# Shaping a nanobody interface against archaeal eL19

The target is eL19, a protein of the large ribosomal subunit in archaea. The site considered here lies near its amino terminus, where two helical stretches and their adjoining loops present hydrophobic side chains among acidic and basic ones. All structures and outcomes described below come from computation, and none from experiment.

Target sequence: MTDLRNQRRMASELLKCGVNRVWMDQDRLDEIAKAVTKEDIRILINGKAIKTRAIQGISTNRKKYAKSQKNKGRRKGHGSRKGAKYARMPKKERWIKTIRPLRSYLRKLRDEKQISPSVYRKYYMKAKGGEFRSKHHLETQLISGGKIKGGKQ

Starting binder, a nanobody of 121 residues: EVQLVESGGGLVQPGGSLRLSCAASGSISGIPLMAWYRQAPGKGRELVAGISVFGTTKYADSVKGRFTISRDNAKNTLYLQMNSLRPEDTAVYYCAFGKRFSYSEDEFDYWGQGTLVTVSS

Backbone model:
């Protein structure tokens, strides 16, 4: 059996969670075993081979209790509060001008069935993370990745 | 912005050898996966070989024993040594770098423009 106790301990320290909450990709255990340092574990965490899993069990009881109280007409309010907007209009305006063309393009590709919903969601999240500066940049990456056809080749 | 540039493609006779290189421009570090894909005319793109940041390799069955993948993490450079080349290896070869430990084609974040390898008499 592969002993991953050191890797699990290092991951728990980096993720700031209990060792029982450290999730390791079962298909990549041999890869995880090669990690020796905390820096190696950071690469695995950033690459999504190691994560923190959700706390089990207790949340179900809270949902049942909250549903019961809601059925009795209790526990109203508070959920309607929205986060405050910040008044940095030039940065927000620049972001909107950048992100709207990207999202519109991705929706068009999905609706025309040129990309799958899985690909759409992946690139939507990448665009939200600021990985694309323009529609042209996004289009180039999609063509290079073979997700859509282009003038390449 | 990171750009990948392949080199080393060309025309070679069956049984010959080629060494492909892929260099990244820009600042990147700790890239989990680097891989070579290929696309023959009229066919879909397929994984040829991959290598993790920790040195773990993966090869398509059709190239095992003939191709050797390697990477230089300090130079962010990927290599493919192709030996005992066959006509069915003729394709455009693409390098790809991924920020996740997944060989799904859509999980790779950076792609090169491709380099043509032709194996013919």
């Amino acid at each position: 059996m592969t002993d991953l106790r050191n890797q699990r301990r290092m991951a728990s320290e980096l993720l700031k969670c209990g060792v029982n909450r450290v999730w390791m990709d079962q298909d990549r255990l041999d890869e995880i075993a090669k990690a020796v340092t905390k820096e190696d574990i950071r690469i695995l965490i950033n690459g999504k081979a190691i994560k923190t899993r959700a706390i089990q069990g207790i949340s179900t009881n809270r949902k049942k209790y909250a549903k019961s109280q809601k059925n009795k007409g209790r526990r109203k309010g508070h959920g309607s509060r929205k986060g405050a907007k910040y008044a940095r209009m030039p940065k927000k305006e620049r972001w909107i001008k950048t992100i709207r063309p990207l999202r519109s393009y991705l929706r068009k590709l999905r609706d025309e069935k040129q990309i799958s919903p899985s690909v759409y969601r992946k690139y939507y999240m990448k665009a939200k993370g600021g990985e694309f500066r323009s529609k042209h940049h996004l289009e180039t990456q999609l063509i290079s990745g073979g997700k859509i056809k282009g003038g390449k080749q | 912005e990171v750009q990948l540039v392949e080199s080393g493609g060309g025309l070679v006779q069956p049984g010959g050898s080629l060494r492909l290189s892929c260099a990244a421009s820009g600042s990147i570090s700790g890239i989990p996966l680097m891989a070579w894909y290929r696309q023959a005319p009229g066919k879909g793109r397929e994984l040829v070989a991959g290598i993790s940041v920790f040195g773990t390799t993966k090869y398509a069955d059709s190239v095992k024993g003939r191709f050797t993948i390697s990477r230089d993490n300090a130079k962010n450079t990927l290599y493919l040594q192709m030996n005992s080349l066959r006509p069915e290896d003729t394709a455009v070869y693409y390098c790809a770098f991924g920020k996740r430990f997944s060989y799904s084609e859509d999980e790779f974040d950076y792609w090169g423009q491709g380099t043509l390898v032709t194996v013919s008499s």

Residues are numbered sequentially along each chain, without an antibody numbering scheme. At the outset, the binder's CDR2 loop places Phe54 against target Lys34, Asp40 and Leu44, while Ser52 and Thr56 form hydrogen bonds to target Glu31. In CDR3, Phe101 lies against target Arg28, Ile43, Leu44, Gly47 and Ala49. Each variant is built from, and compared with, the best design so far, called the incumbent. Mutations always refer to the binder.

## CDR3 and the surface around target Arg28

Under Ser102Glu and Phe108Asp, both in CDR3, the predicted interaction is essentially undisturbed. Glu102 only grazes target Arg28, as the serine does. Position 108 trades a marginal contact with target Lys126 for proximity to the like charge of Glu131, and the pose shifts. Neither acid finds a salt bridge, and the starting design remains the incumbent.

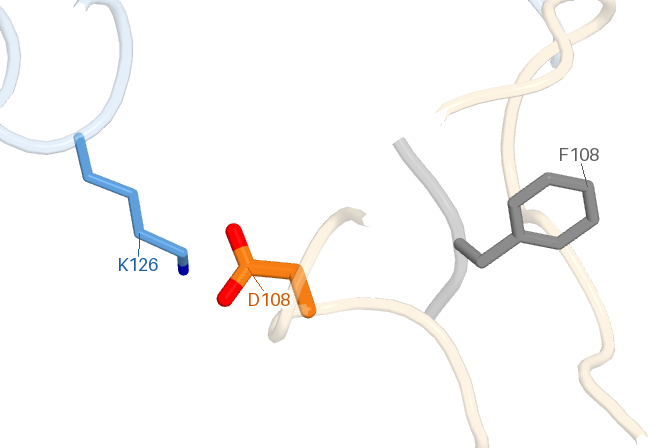
Phe108Asp near target Lys126, with the old binder laid onto the new pose, the old side chain gray, the new one orange and target residues blue. Each close-up shows one of several predicted models, with close polar atoms joined by dashes; only those that persist from model to model count as bonds in the text.

With Phe101Trp and Ser102Arg in place, predicted binding rises. Trp101 keeps the phenylalanine's packing partners and also reaches target Glu31, although a main-chain hydrogen bond with Gly47 drops out. Elsewhere, binder Pro32 settles against target Ile43, and binder Phe54 against Ala35. Arg102 sits near the like charge of target Arg28, so the broader indole ring is the more plausible source of the gain, though the pair is not separated. Both mutations enter the incumbent.

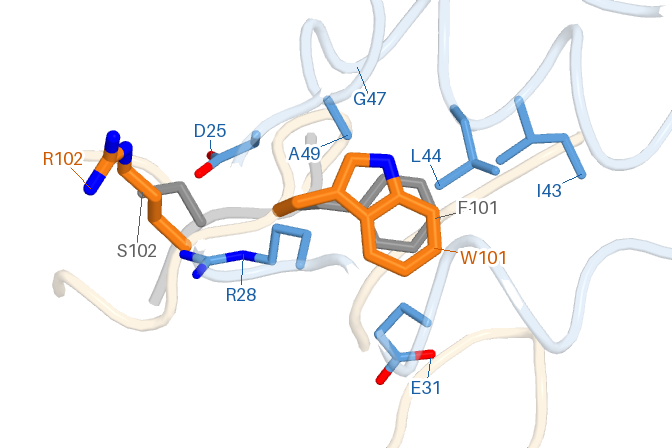
Phe101Trp and Ser102Arg with target Asp25, Arg28, Glu31, Ile43, Leu44, Gly47 and Ala49.

## CDR1, CDR2 and the target helices

Combining Gly30Ala in CDR1 with Phe54Val in CDR2 makes binding drop sharply, according to the model, which finds no reliable pose. In the incumbent, Gly30 merely brushes target Ile43, whereas Phe54 spans Glu31, Lys34, Ala35, Asp40 and Leu44. A short, branched valine probably cannot cover that surface, though the alanine may also contribute.

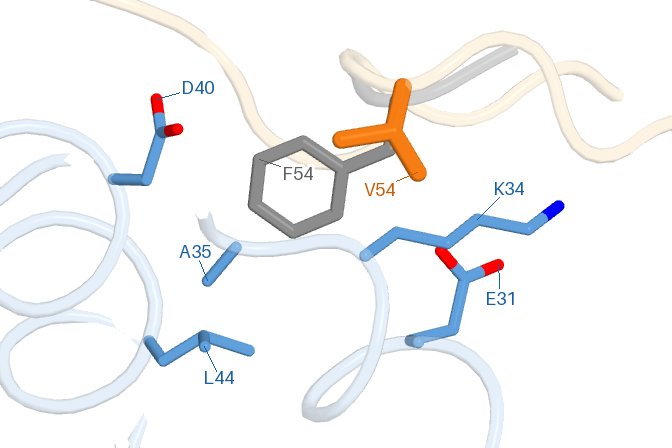
Phe54Val, laid onto the earlier pose, with target Glu31, Lys34, Ala35, Asp40 and Leu44.

The Gly30Pro and Thr56Ile variant looks like an improvement in predicted binding. Pro30 rests on target Ile43 and may stiffen CDR1. Ile56 replaces the threonine's hydrogen bonds to target Glu31 and Lys34 with packing against both and against Asp30; charged side chains have methylene groups that can accommodate a nonpolar neighbor. Binder Trp101 gains a hydrogen bond to the Ile43 backbone, and Arg102 moves from Arg28 into a salt bridge with target Asp25, while Phe54 loses Ala35. Both mutations are carried forward.

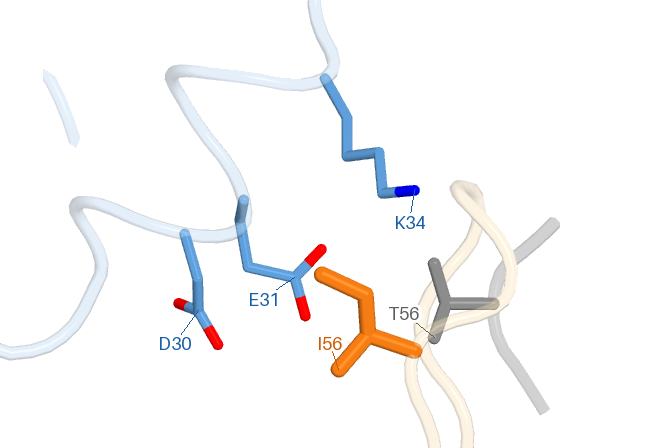
Thr56Ile with target Asp30, Glu31 and Lys34.

Due to Phe54Val, together with Tyr103Ile, Asp106Glu and Phe108Tyr in CDR3, the computed interaction is severely undermined. No dependable pose emerges. The three CDR3 positions have at most glancing contacts in the incumbent, so suspicion again falls on the missing ring at position 54, although a change in loop shape cannot be excluded.

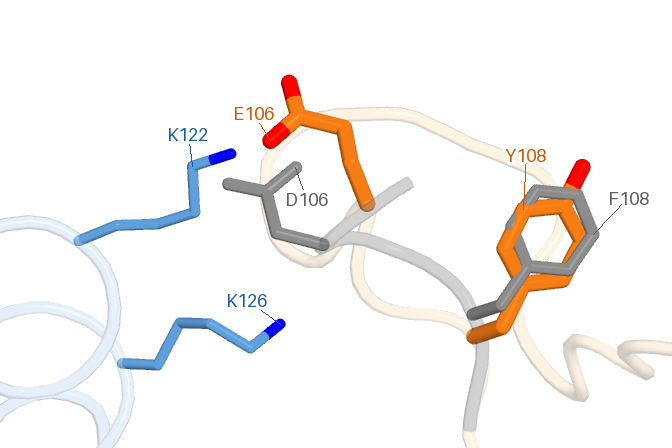
Asp106Glu and Phe108Tyr, laid onto the earlier pose, with target Lys122 and Lys126.

## The surface around target Ile43 and Leu44

With Trp101Gln and Asp106Thr in place, predicted binding falls steeply. The model cannot place the nanobody with confidence. Glutamine can donate a hydrogen bond, but lacks the flat face that tryptophan lays over target Ile43, Leu44, Gly47 and Ala49. Since Asp106 only skims target Lys122, the lost ring is the likelier cause.

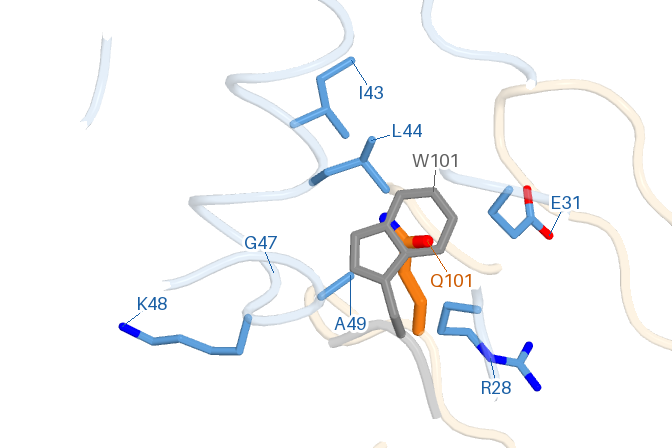
Trp101Gln, laid onto the earlier pose, with target Arg28, Glu31, Ile43, Leu44 and Gly47 to Ala49.

When Phe54Tyr is tried with Asp109Asn in CDR3, binding drops far, per the model. Tyr54 still meets target Glu31, Lys34 and Asp40, and adds a hydrogen bond to the Asp40 backbone, but it loses Leu44 and the pose shifts. Position 109 makes no lasting contact in either form. The hydroxyl may draw the ring away from its hydrophobic partner, which suggests that aromatic character alone is insufficient.

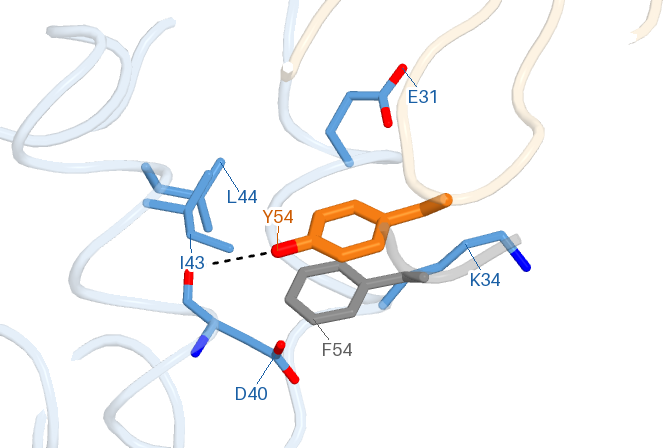
Phe54Tyr with target Glu31, Lys34, Asp40, Ile43 and Leu44.

The Phe54Gln and Arg100Asp variant looks like a long step backward in the prediction. It yields no trustworthy pose. An acid at CDR3 position 100 might seem to suit its neighbor, target Lys48, but any such benefit cannot be judged when a polar, flexible glutamine also replaces the ring resting on Leu44.

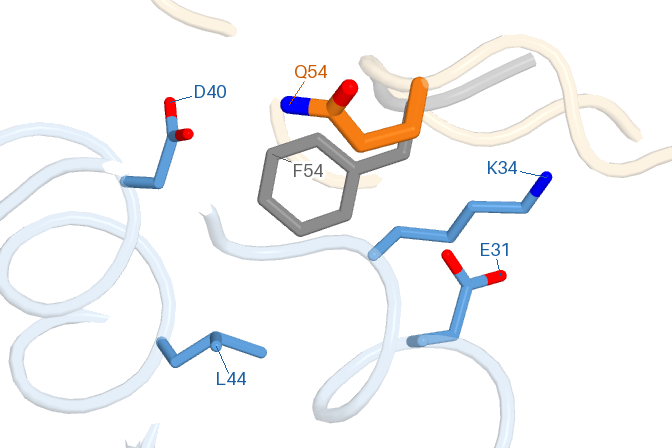
Phe54Gln, laid onto the earlier pose, with target Glu31, Lys34, Asp40 and Leu44.

## Target Glu31 and its neighbors

Due to Ile56Ser and Trp101Phe, the modelled interaction is weakened. Ser56 forms a hydrogen bond to target Glu31 but gives up the packing on Asp30, Glu31 and Lys34. Phe101 retains the hydrophobic patch, yet loses Glu31 and the bond to the Ile43 backbone, having no ring NH to donate. Both mutations reduce side-chain coverage, which plausibly explains the decline.

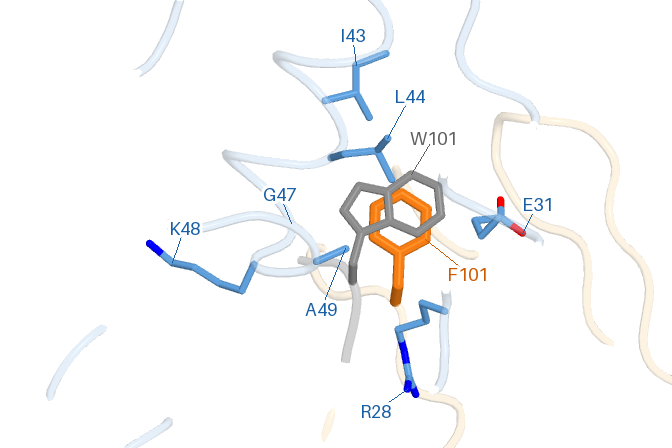
Trp101Phe with target Arg28, Glu31, Ile43, Leu44 and Gly47 to Ala49.

With Ile56His and Tyr103Gln in place, expected binding falls heavily. No convincing pose remains. The polar imidazole may fit poorly where isoleucine lies along target Asp30, Glu31 and Lys34. Tyr103 hardly meets target Arg28 but could support CDR3 internally, so the contacts do not settle which mutation is responsible.

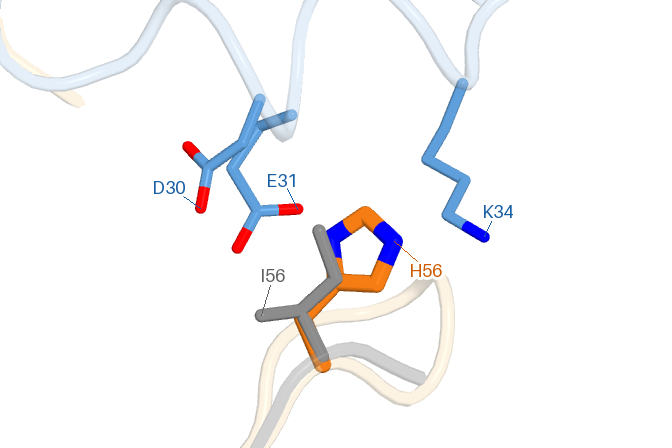
Ile56His, laid onto the earlier pose, with target Asp30, Glu31 and Lys34.

## The loop at target Lys48 and the adjoining helix

On introducing Arg100Ile, Ser104Arg, Asp106Gln and Glu107Leu into CDR3, binding rises, according to the model. Ile100 packs against target Gly47 as well as Lys48, and removes a positive charge from beside that lysine. The pose shifts, and binder Trp101 regains the main-chain hydrogen bond with Gly47. The other three new residues make no persistent target contact, so Ile100 offers the most direct explanation without being isolated. All four join the incumbent.

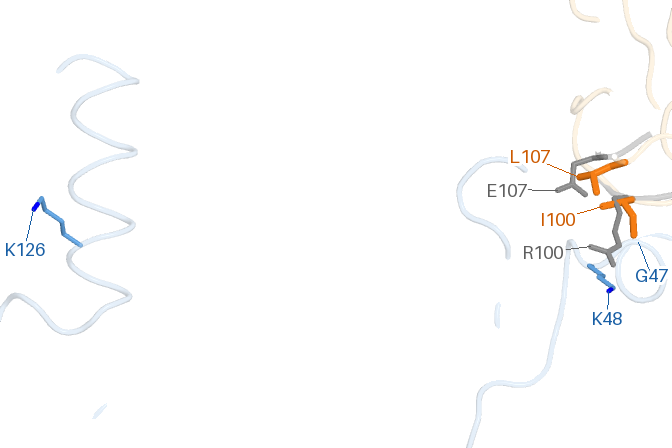
Arg100Ile and Glu107Leu with target Gly47, Lys48 and Lys126.

The variant bearing Pro30Thr, Val53Pro, Phe54Tyr and Arg102Ser looks like a major setback for predicted binding. Its pose is unresolved. It removes the proline on target Ile43 and the arginine that now pairs with both Asp25 and Asp27, while constraining the CDR2 backbone and repeating the tyrosine at position 54. Any of these could contribute.

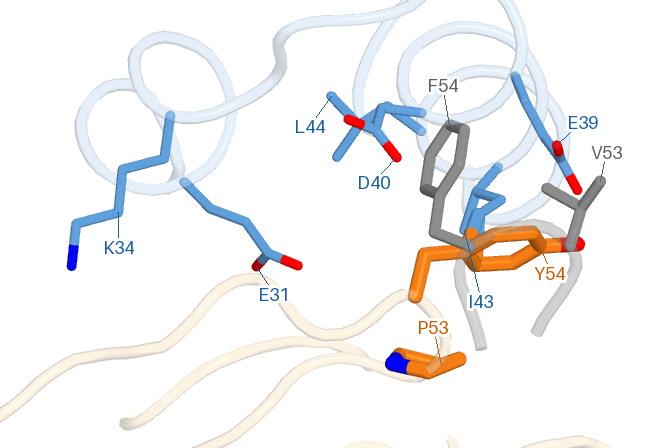
Phe54Tyr and Val53Pro with target Glu31, Lys34, Glu39, Asp40, Ile43 and Leu44.

Due to Ser52Ala and Ile100Leu, the predicted interaction is undermined. Alanine cannot make the serine's hydrogen bond to target Glu31; the pose shifts, and binder Phe54 also loses touch with that glutamate. Leu100 keeps the contacts with Gly47 and Lys48, which points to the missing hydroxyl as the more probable cause.

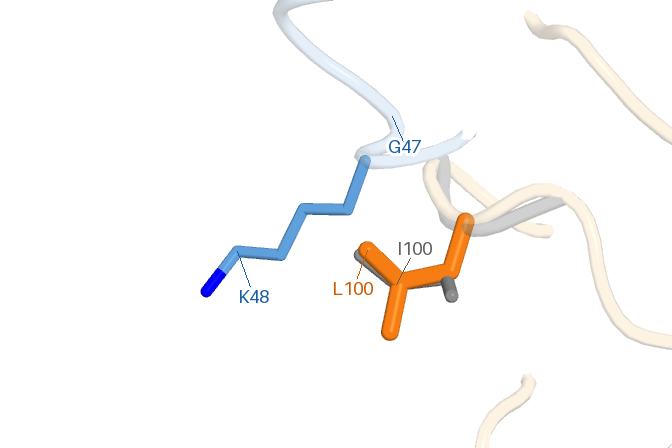
Ile100Leu with target Gly47 and Lys48.

With Pro30Ile, Val53Ile, Phe54Ser and Arg102Gly in place, computed binding falls a long way. The model settles on no credible arrangement. Serine is presumably too small to bridge target Lys34 and Leu44, and glycine cannot form the salt bridges to Asp25 and Asp27. The effects of the two isoleucines, at positions bordering target Ile43, cannot be separated from these losses.

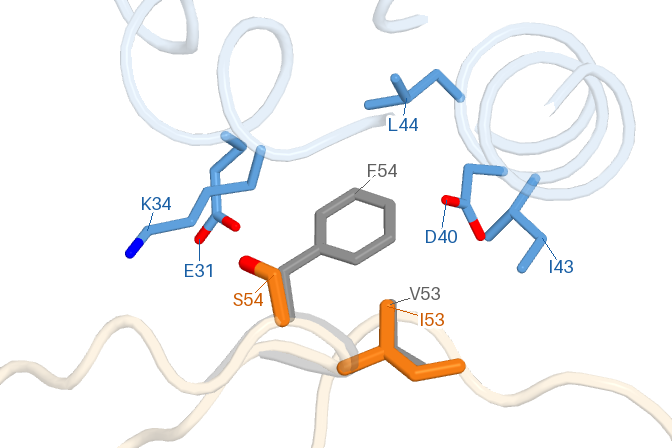
Phe54Ser and Val53Ile, laid onto the earlier pose, with target Glu31, Lys34, Asp40, Ile43 and Leu44.

When Ser52Lys, Val53Ile, Ile100His and Trp101Met are tried together, binding drops markedly, per the model. No pose is well supported. Lysine could in principle pair with target Glu31, but may be too long for the serine's place. Histidine makes the contact at Gly47 and Lys48 more polar, and methionine supplies neither the breadth nor the NH donor of tryptophan. The incumbent is retained.

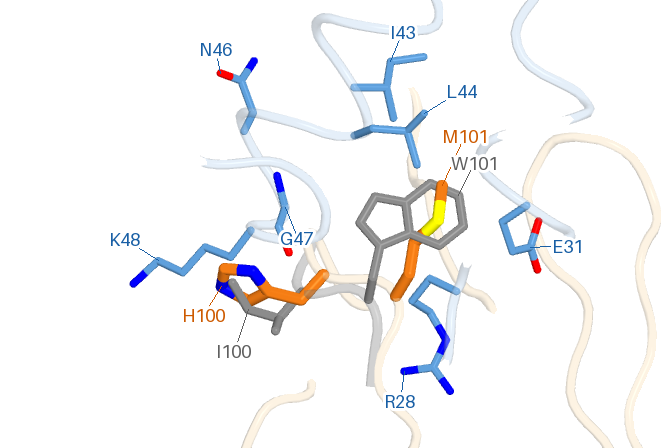
Trp101Met and Ile100His, laid onto the earlier pose, with target Arg28, Glu31, Ile43, Leu44 and Asn46 to Lys48.

## What the target asks of a binder

The best design carries Gly30Pro, Thr56Ile, Arg100Ile, Phe101Trp, Ser102Arg, Ser104Arg, Asp106Gln and Glu107Leu. Its predicted binding is far better than that of the start, and its interface is modelled with confidence.

Final sequence: EVQLVESGGGLVQPGGSLRLSCAASGSISPIPLMAWYRQAPGKGRELVAGISVFGITKYADSVKGRFTISRDNAKNTLYLQMNSLRPEDTAVYYCAFGKIWRYREQLFDYWGQGTLVTVSS

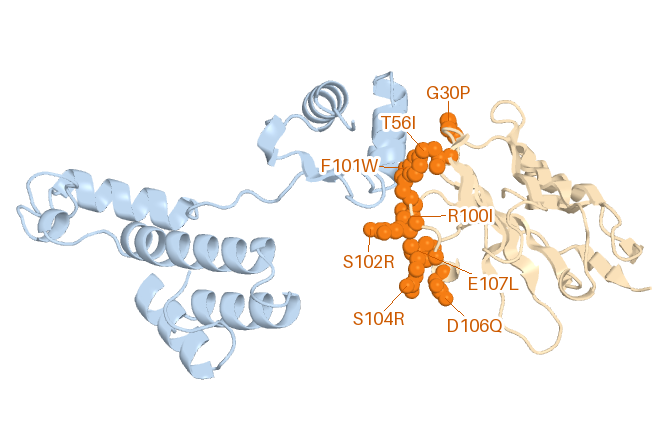
The whole final complex, with the target pale blue, the binder pale orange and side chains that differ from the start as orange spheres.

The predictions favor two aromatic anchors on the binder: phenylalanine at 54, between target Lys34, Asp40 and Leu44, and tryptophan at 101, covering the surface from Arg28 to Ala49 and bonding to the target backbone. Around them they favor compact nonpolar residues, with Pro30 on target Ile43, Ile56 along Asp30, Glu31 and Lys34, and Ile100 against Gly47 and Lys48. The preferred polar contacts are a small hydroxyl at 52 for target Glu31 and an arginine at 102 for Asp25 and Asp27.

Because mutations are tested in groups, these individual preferences remain inferences. The predictions argue most consistently against replacing Phe54, even with tyrosine, and against shrinking Trp101. They also disfavor polar substitutes for Ile56 and the loss of the Ser52 hydroxyl.